A valine perched on a helix is the landmark of this site, and in the starting model it is ringed by greasy binder side chains. It belongs to our target, a peptidase inhibitor family I36 protein from Streptomyces clavifer, or possibly one domain of that protein. Beside the helix runs a target strand, which pairs with strand 3 of a 63-residue minibinder.

Target sequence: MVAGGSLATAAPASATGGCSAGTLCVYSKVDFGGYKITSTSTNTCFRPNSVTANFGSYVQSYVNNLSVDAHTYSSVSNNWIKRRTLVSGGFSSEVPLYSVIMVCIGNANPENY

Starting binder: EPTLTLVKAKLLSKTPDRAEVKVEMRDKNGKIHTFYIEFETDDSNPNEVTLPFADGLVVTLKQ

Backbone model:
């Protein structure tokens, strides 16, 4: 499956990663493993490790069943650096490892949080 | 410093292998946001979980 190379254009089903329709799911490990945080919000930011410290500093996989994009950020010298867009309707079983201290959903700006 | 503070947490389900917790958290403007935390368990306490939150807050939840 991983080697199939097909870019699935269909929205991930709610069964991908166990992520319910209408939610954003972020995971602390690859392949939708570890701690899973689910959000139904379309306009907020949150720090995964503030929702639970057990999540750690990395979003390693995601499923975005929301109608809006989300974005991950690192903080470097008091600047928010966008690391990845978690595209609406998309998913990834392995996200490049950047330290993520903020996830912002929709048009939410990390500078306002 | 955390951008969200815990208001309420509730253990929704626990099996020998997995648990689900609902949390309500307040942002700096006072708005409440709901998150669900789901994770694998491997402990001897079938009716409770312990989760750490921001600022050293650790909460034990029972069903």
């Amino acid at each position: 499956m991983v080697a199939g190379g097909s870019l699935a254009t269909a929205a991930p089903a709610s069964a991908t990663g166990g992520c319910s329709a209408g939610t954003l799911c972020v995971y602390s490990k690859v392949d939708f493993g570890g701690y899973k945080i689910t959000s139904t919000s379309t306009n907020t930011c949150f720090r995964p490790n503030s929702v639970t410290a057990n999540f750690g500093s990395y979003v390693q996989s995601y499923v975005n069943n929301l109608s809006v994009d989300a974005h991950t950020y690192s903080s470097v010298s008091n600047n928010w650096i966008k690391r990845r867009t978690l595209v609406s309707g998309g998913f990834s079983s392995e996200v490049p490892l950047y330290s993520v201290i903020m996830v912002c959903i929709g048009n939410a700006n990390p500078e306002n949080y | 410093e955390p951008t969200l503070t815990l208001v309420k947490a509730k253990l929704l389900s626990k099996t020998p292998d997995r648990a689900e917790v609902k949390v309500e958290m307040r942002d700096k403007n006072g708005k409440i946001h709901t998150f669900y935390i789901e994770f694998e368990t491997d402990d001897s306490n079938p009716n409770e979980v312990t989760l750490p939150f921001a600022d050293g807050l650790v909460v034990t939840l029972k069903q």

Every complex here is a computer model, and every binding outcome is a prediction drawn from such models, with nothing measured. Each variant is built on the running best and compared with it, beginning with the starting binder.

## Glutamines in strand 3

Would you keep the F35Q + I37Q variant or drop it?

Prediction: Drop it; binding suffers badly. The binder's Phe35 normally rests against the target's Ile37, Ser39, Phe46 and Val51, while its Ile37 meets target Val51 and Thr52. With both replaced, the model finds no convincing placement. Polar amides probably suit this largely greasy patch poorly, though the blame can't be divided.

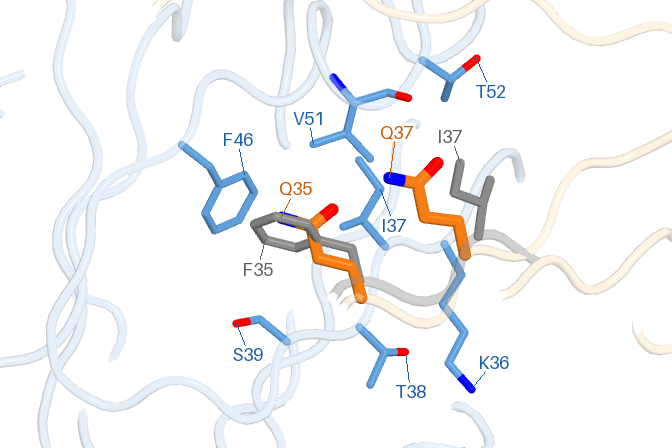
F35Q + I37Q laid onto the earlier pose near target Ile37, Phe46 and Val51, with old side chains gray, new ones orange and target residues blue. In every panel, a dashed line is a polar contact in that particular model; only those that persist from model to model count as bonds in the text.

## Asparagine in strand 4

How is binding affected by L51N?

Prediction: Very negatively. Old and new side chains alike only graze the target's Tyr35, Thr52 and Asn54, but binder Phe53 loses touch with target Val51. The leucine may support the binder's own structure, holding its neighbours in place.

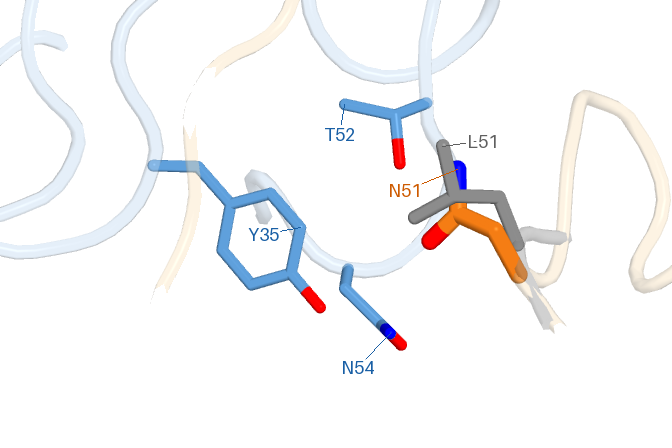
L51N beside target Tyr35, Thr52 and Asn54.

## Threonine at 37

Does I37T bring about stronger binding than the running best?

Prediction: No, binding weakens. Threonine hydrogen-bonds to the backbone of target Lys36 but gives up isoleucine's packing on target Val51 and Thr52. Other binder residues pick up contacts along that helix, yet these and the new bond apparently can't make up for the lost hydrophobic cover.

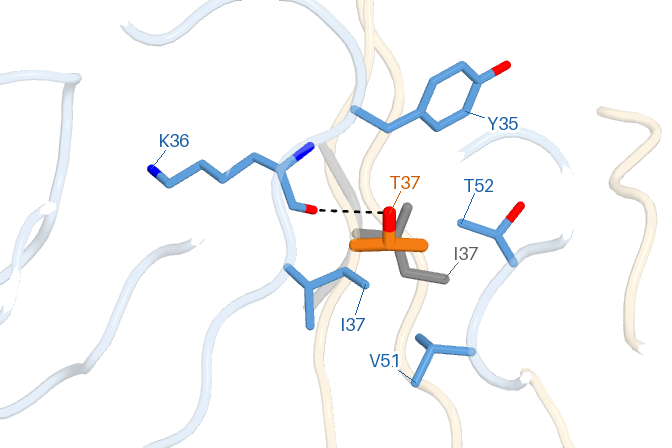
I37T among target Lys36, Val51 and Thr52.

## Valine at 38

If the E38V variant were made, would it lose grip on the target?

Prediction: Yes, its grip would loosen. Valine keeps the backbone hydrogen bond and packing with target Lys36, but it can't form glutamate's salt bridge to that lysine. The missing charge is the likely cost, although binder Tyr36 also slips off target Thr38.

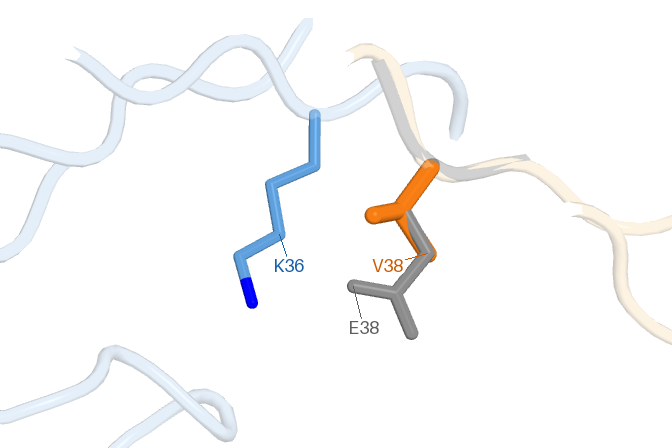
E38V opposite target Lys36.

## Across strands 2 and 3

Would you keep M25V + Y36E or drop it?

Prediction: Drop it; binding falls sharply. The binder's Met25 reaches target Val51, whereas the shorter valine makes no lasting contact. Binder Glu36 retains the backbone bond to target Thr38 but loses the tyrosine's packing there. Either loss could matter, and contacts with target Thr44, Phe46 and Ala53 fade too.

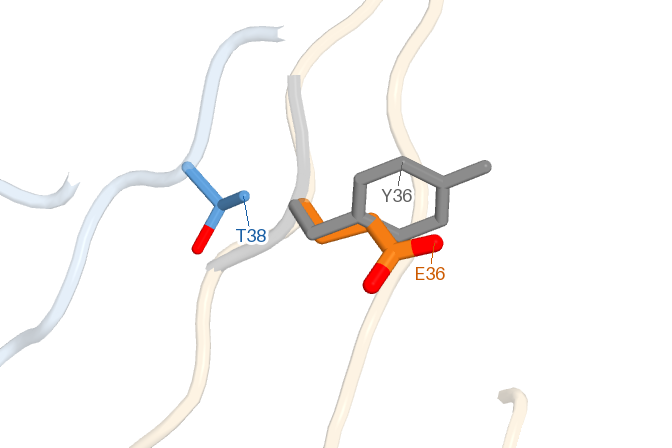
Y36E next to target Thr38.

## Positions 37 and 39

How is binding affected by I37E + F39M?

Prediction: Very negatively. No reliable pose emerges. A charge now replaces the isoleucine that covers target Val51, and a flexible chain replaces the ring that leans on target Tyr35. Burying glutamate is plausibly expensive, but the methionine may share responsibility.

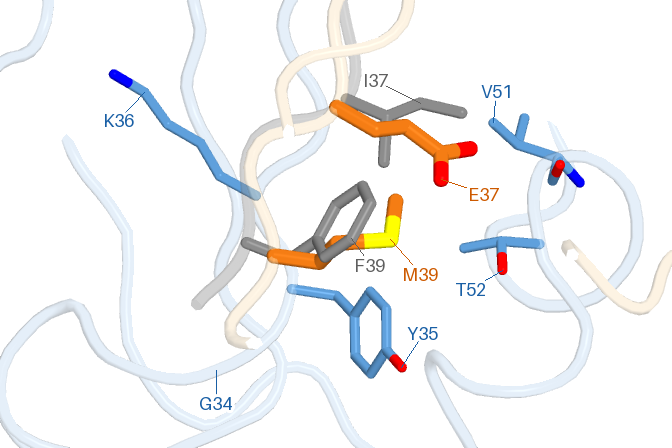
I37E + F39M with target Tyr35, Val51 and Thr52.

## Alanine at the N-terminus

Does E1A give stronger binding than the running best?

Prediction: No; binding is about level. Both glutamate and alanine merely brush target Arg47, so there seems to be no useful charge pair to lose. The starting binder stays.

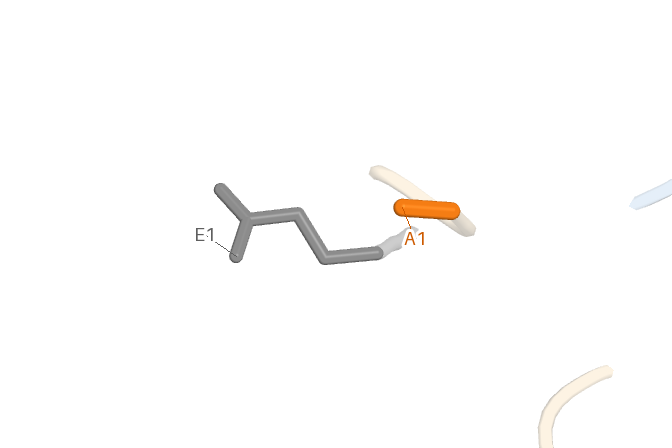
E1A, with no target residue close enough to draw.

## Positions 3 and 22

If T3N + K22E were made, would it lose grip on the target?

Prediction: No, its grip would tighten. In the binder's opening loop, Thr3 simply lies against target Arg47 and Tyr113. Asn3 hydrogen-bonds to the backbone of target Cys45 and Arg47, packs against Phe46, Arg47 and Met102, and bonds to target Ser50 through its own backbone.

An amide suits exposed backbone because it can both donate and accept hydrogen bonds. Binder position 22, in strand 2, has no stable target contact before or after, so Asn3 is the likelier cause, though it isn't tested alone. Both replacements enter the running best.

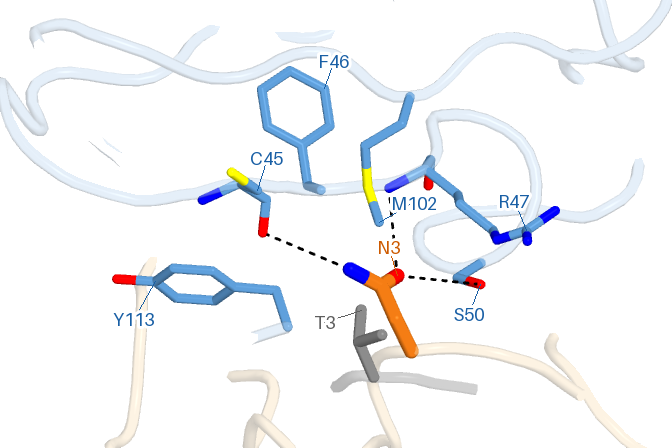
T3N near target Cys45, Phe46, Arg47, Ser50 and Met102.

## Two rings in strand 3

Would you keep H33F + F35Y or drop it?

Prediction: Drop it; binding suffers heavily. The model can't place this binder with confidence. Phenylalanine lacks the polar atoms with which binder His33 bonds to target Thr44, and tyrosine brings a hydroxyl to the greasy patch around target Phe46. Either could be the trouble.

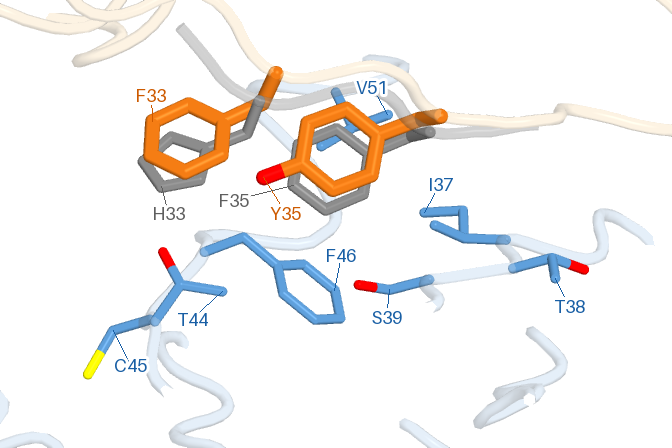
H33F + F35Y by target Ile37, Thr44, Phe46 and Val51.

## Glutamine at the N-terminus

How is binding affected by E1Q?

Prediction: It isn't, really. Glutamine, like glutamate, hardly meets target Arg47, again suggesting that this charge contributes little. Binder Glu1 remains.

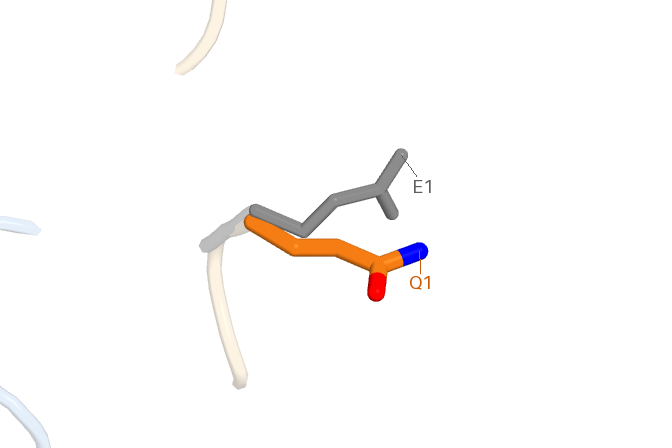
E1Q, with no target residue within drawing range.

## Positions 36 and 39

Does Y36W + F39Q bind more strongly than the running best?

Prediction: No, binding weakens. Binder Trp36 keeps the tyrosine's contacts with target Thr38 and extends to Thr40. Binder Gln39 still touches target Tyr35, but without a ring, and binder Pro52 loses its backbone bond to target Thr52. The wider reach at 36 may be outweighed by poorer packing at 39.

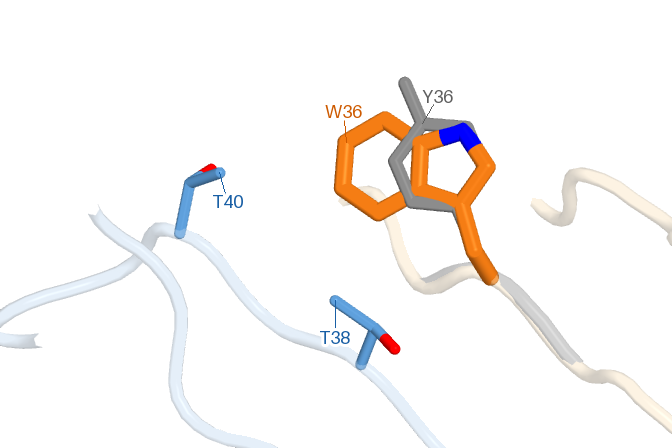
Y36W over target Thr38 and Thr40.

## Positions 4 and 35

If L4I + F35W were made, would it lose grip on the target?

Prediction: Yes, its grip would loosen greatly. Binder Trp35 touches the same target residues as phenylalanine does. However, binder Ile4 loses leucine's contact with target Phe46, and neighbouring Asn3 lets go of target Phe46 and Arg47. The bulkier ring, the different branching at 4, or both may displace the loop.

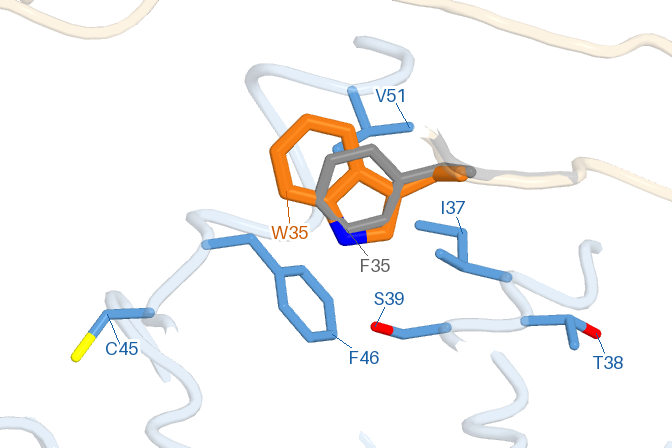
F35W against target Ile37, Ser39, Phe46 and Val51.

## Two binder loops

Would you keep N3M + K28V or drop it?

Prediction: Drop it; binding suffers. Binder Met3 trades all the asparagine's hydrogen bonds for packing on target Tyr113. Binder Lys28 bonds to the backbone of target Glu111 and lies along Asn112 and Tyr113, while valine only skims Asn112. Both loops lose polar anchors, which probably explains the decline.

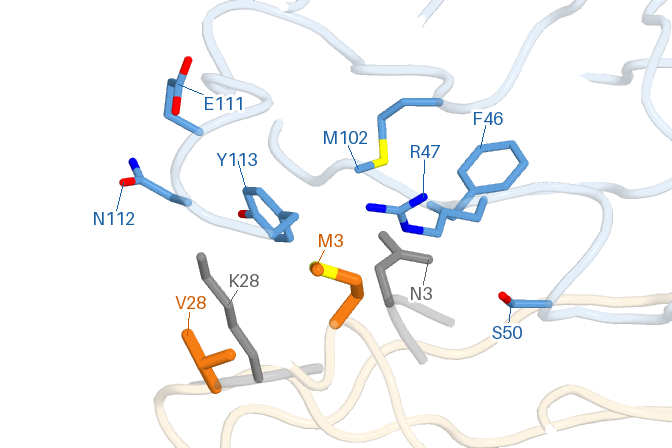
N3M + K28V with target Arg47, Glu111, Asn112 and Tyr113.

## Glutamine at 33

How is binding affected by H33Q?

Prediction: Positively. Glutamine hydrogen-bonds to and packs against target Thr44, just as histidine does. Elsewhere, binder Leu4 gains target Ser50, while Asn3 loses target Cys45 and Phe46. These contacts don't explain the gain, although a flexible amide might bond with better geometry. H33Q joins the running best.

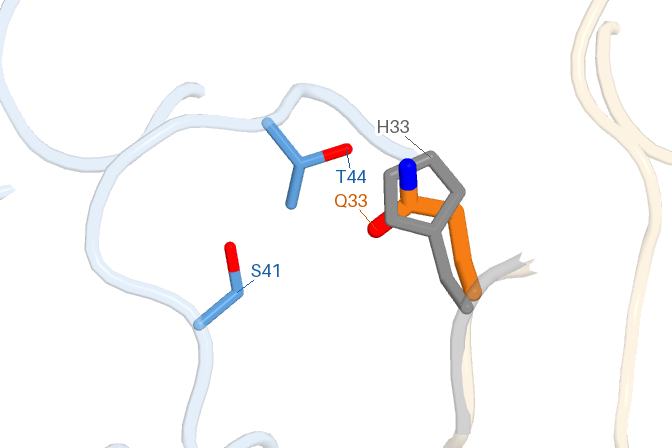
H33Q near target Ser41 and Thr44.

## Positions 2 and 25

Does P2L + M25T bring about stronger binding than the running best?

Prediction: No, binding weakens. Binder Leu2 settles on target Ser50, which proline scarcely reaches. But Thr25 loses the methionine's hold on target Ser50 and Val51. As with valine, a short side chain here seems unable to reach the helix, though neither is tested alone.

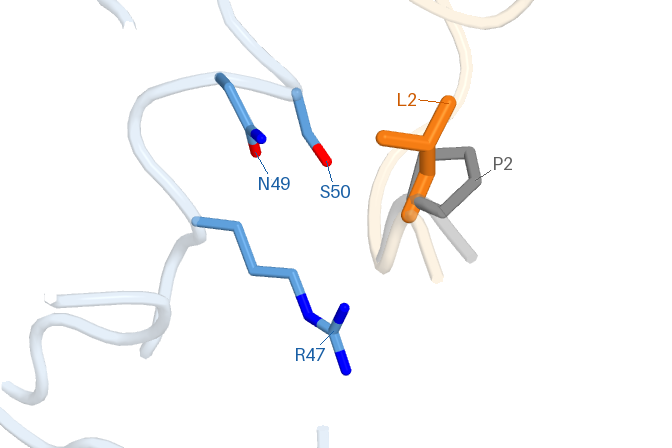
P2L beside target Arg47, Asn49 and Ser50.

## The C-terminus

If Q63N were made, would it lose grip on the target?

Prediction: No, its grip would stay about the same. Neither amide engages the target consistently from the end of the binder's chain, and Gln63 stays.

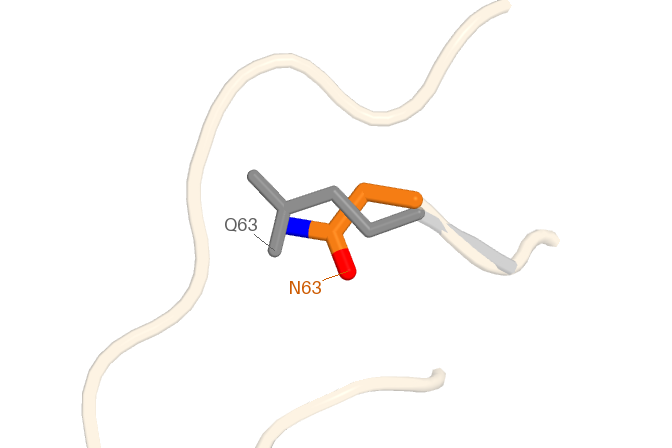
Q63N, too far from the target for any of its residues to be drawn.

## Positions 3 and 45

Would you keep N3Q + N45K or drop it?

Prediction: Keep it; binding improves. Binder Gln3 preserves the contacts with target Arg47 and Met102, recovers the backbone bond to Cys45 and the packing on Phe46, and gives up the bonds to Ser50. Its extra methylene may help the amide reach.

Binder Leu4 comes off target Phe46, and loop position 45 has no persistent target contact either way. Gln3 looks like the main contributor, but an indirect effect of Lys45 remains possible. Both are carried forward.

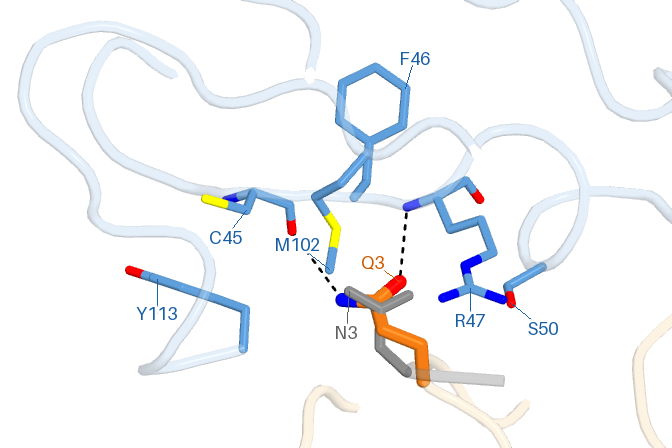
N3Q among target Cys45, Phe46, Arg47 and Met102.

## Across strands 3 and 4

How is binding affected by I37L + P52R?

Prediction: Negatively. Binder Leu37 keeps the contacts with target Val51 and Thr52 and adds the target's Ile37. Binder Arg52 keeps the backbone bonds to target Thr52 and Ala53 and adds one to Asn54, but loses proline's packing on Ala53 and Asn54. Proline's snug, rigid ring may be missed, or leucine's shape may fit less well.

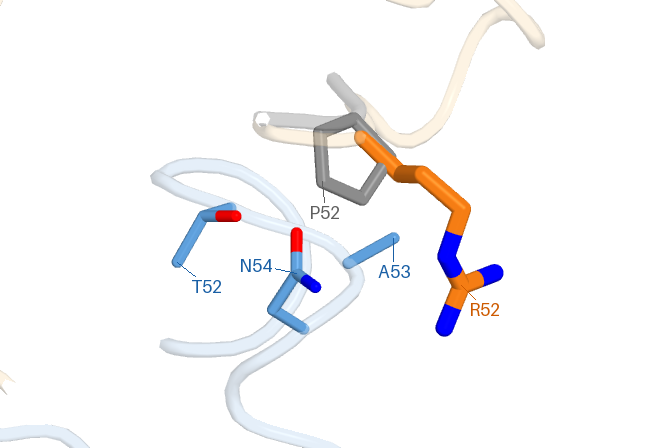
P52R alongside target Thr52, Ala53 and Asn54.

## Asparagine at 33

Does Q33N give stronger binding than the running best?

Prediction: No; binding roughly matches it. The shorter amide still hydrogen-bonds to target Thr44, so either length appears to serve. Binder Gln33 stays.

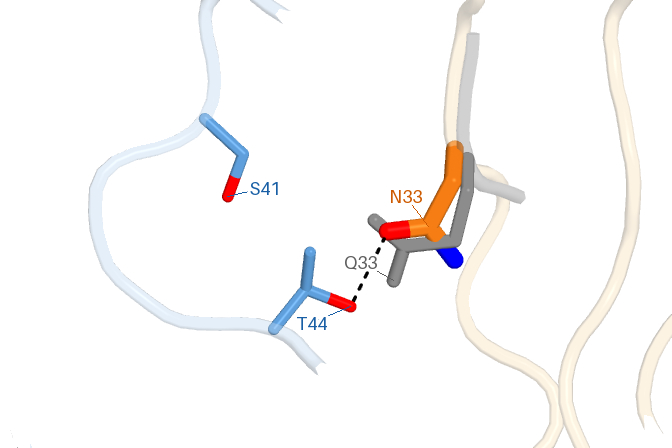
Q33N near target Ser41 and Thr44.

## What this target wants

The overall best design carries T3Q + K22E + H33Q + N45K. It has a confidently modelled interface and is predicted to bind far better than the starting binder.

Final binder: EPQLTLVKAKLLSKTPDRAEVEVEMRDKNGKIQTFYIEFETDDSKPNEVTLPFADGLVVTLKQ

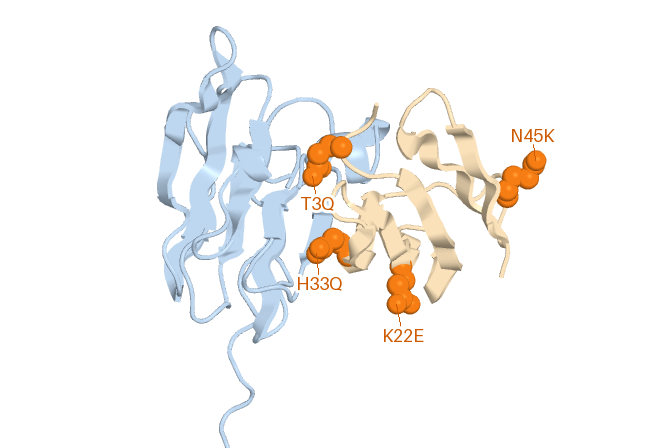
The final complex, with the target pale blue, the binder pale orange and side chains that differ from the start as orange spheres.

The predictions favor a hydrophobic centre: binder Met25, Phe35, Ile37 and Phe53 around target Val51, with Leu51 apparently in support. Along strand 3, they favor Tyr36 on target Thr38, an acidic residue at 38 facing target Lys36, and Phe39 against target Tyr35. Binder Pro52 is worth keeping against target Ala53 and Asn54.

At the edges, they favor hydrogen bonding: an amide at binder position 3, preferably glutamine, for the backbone of target Cys45 and Arg47; either amide at 33 for target Thr44; and the long Lys28 reaching target Glu111. The binder's first and last residues are indifferent to the replacements tried.

The models argue against polar residues at binder positions 37 and 51, and against losing the charge at 38. With less certainty, since these changes come only in pairs, they also discourage shortening Met25, replacing Phe35, and swapping the polar edge residues for greasy ones.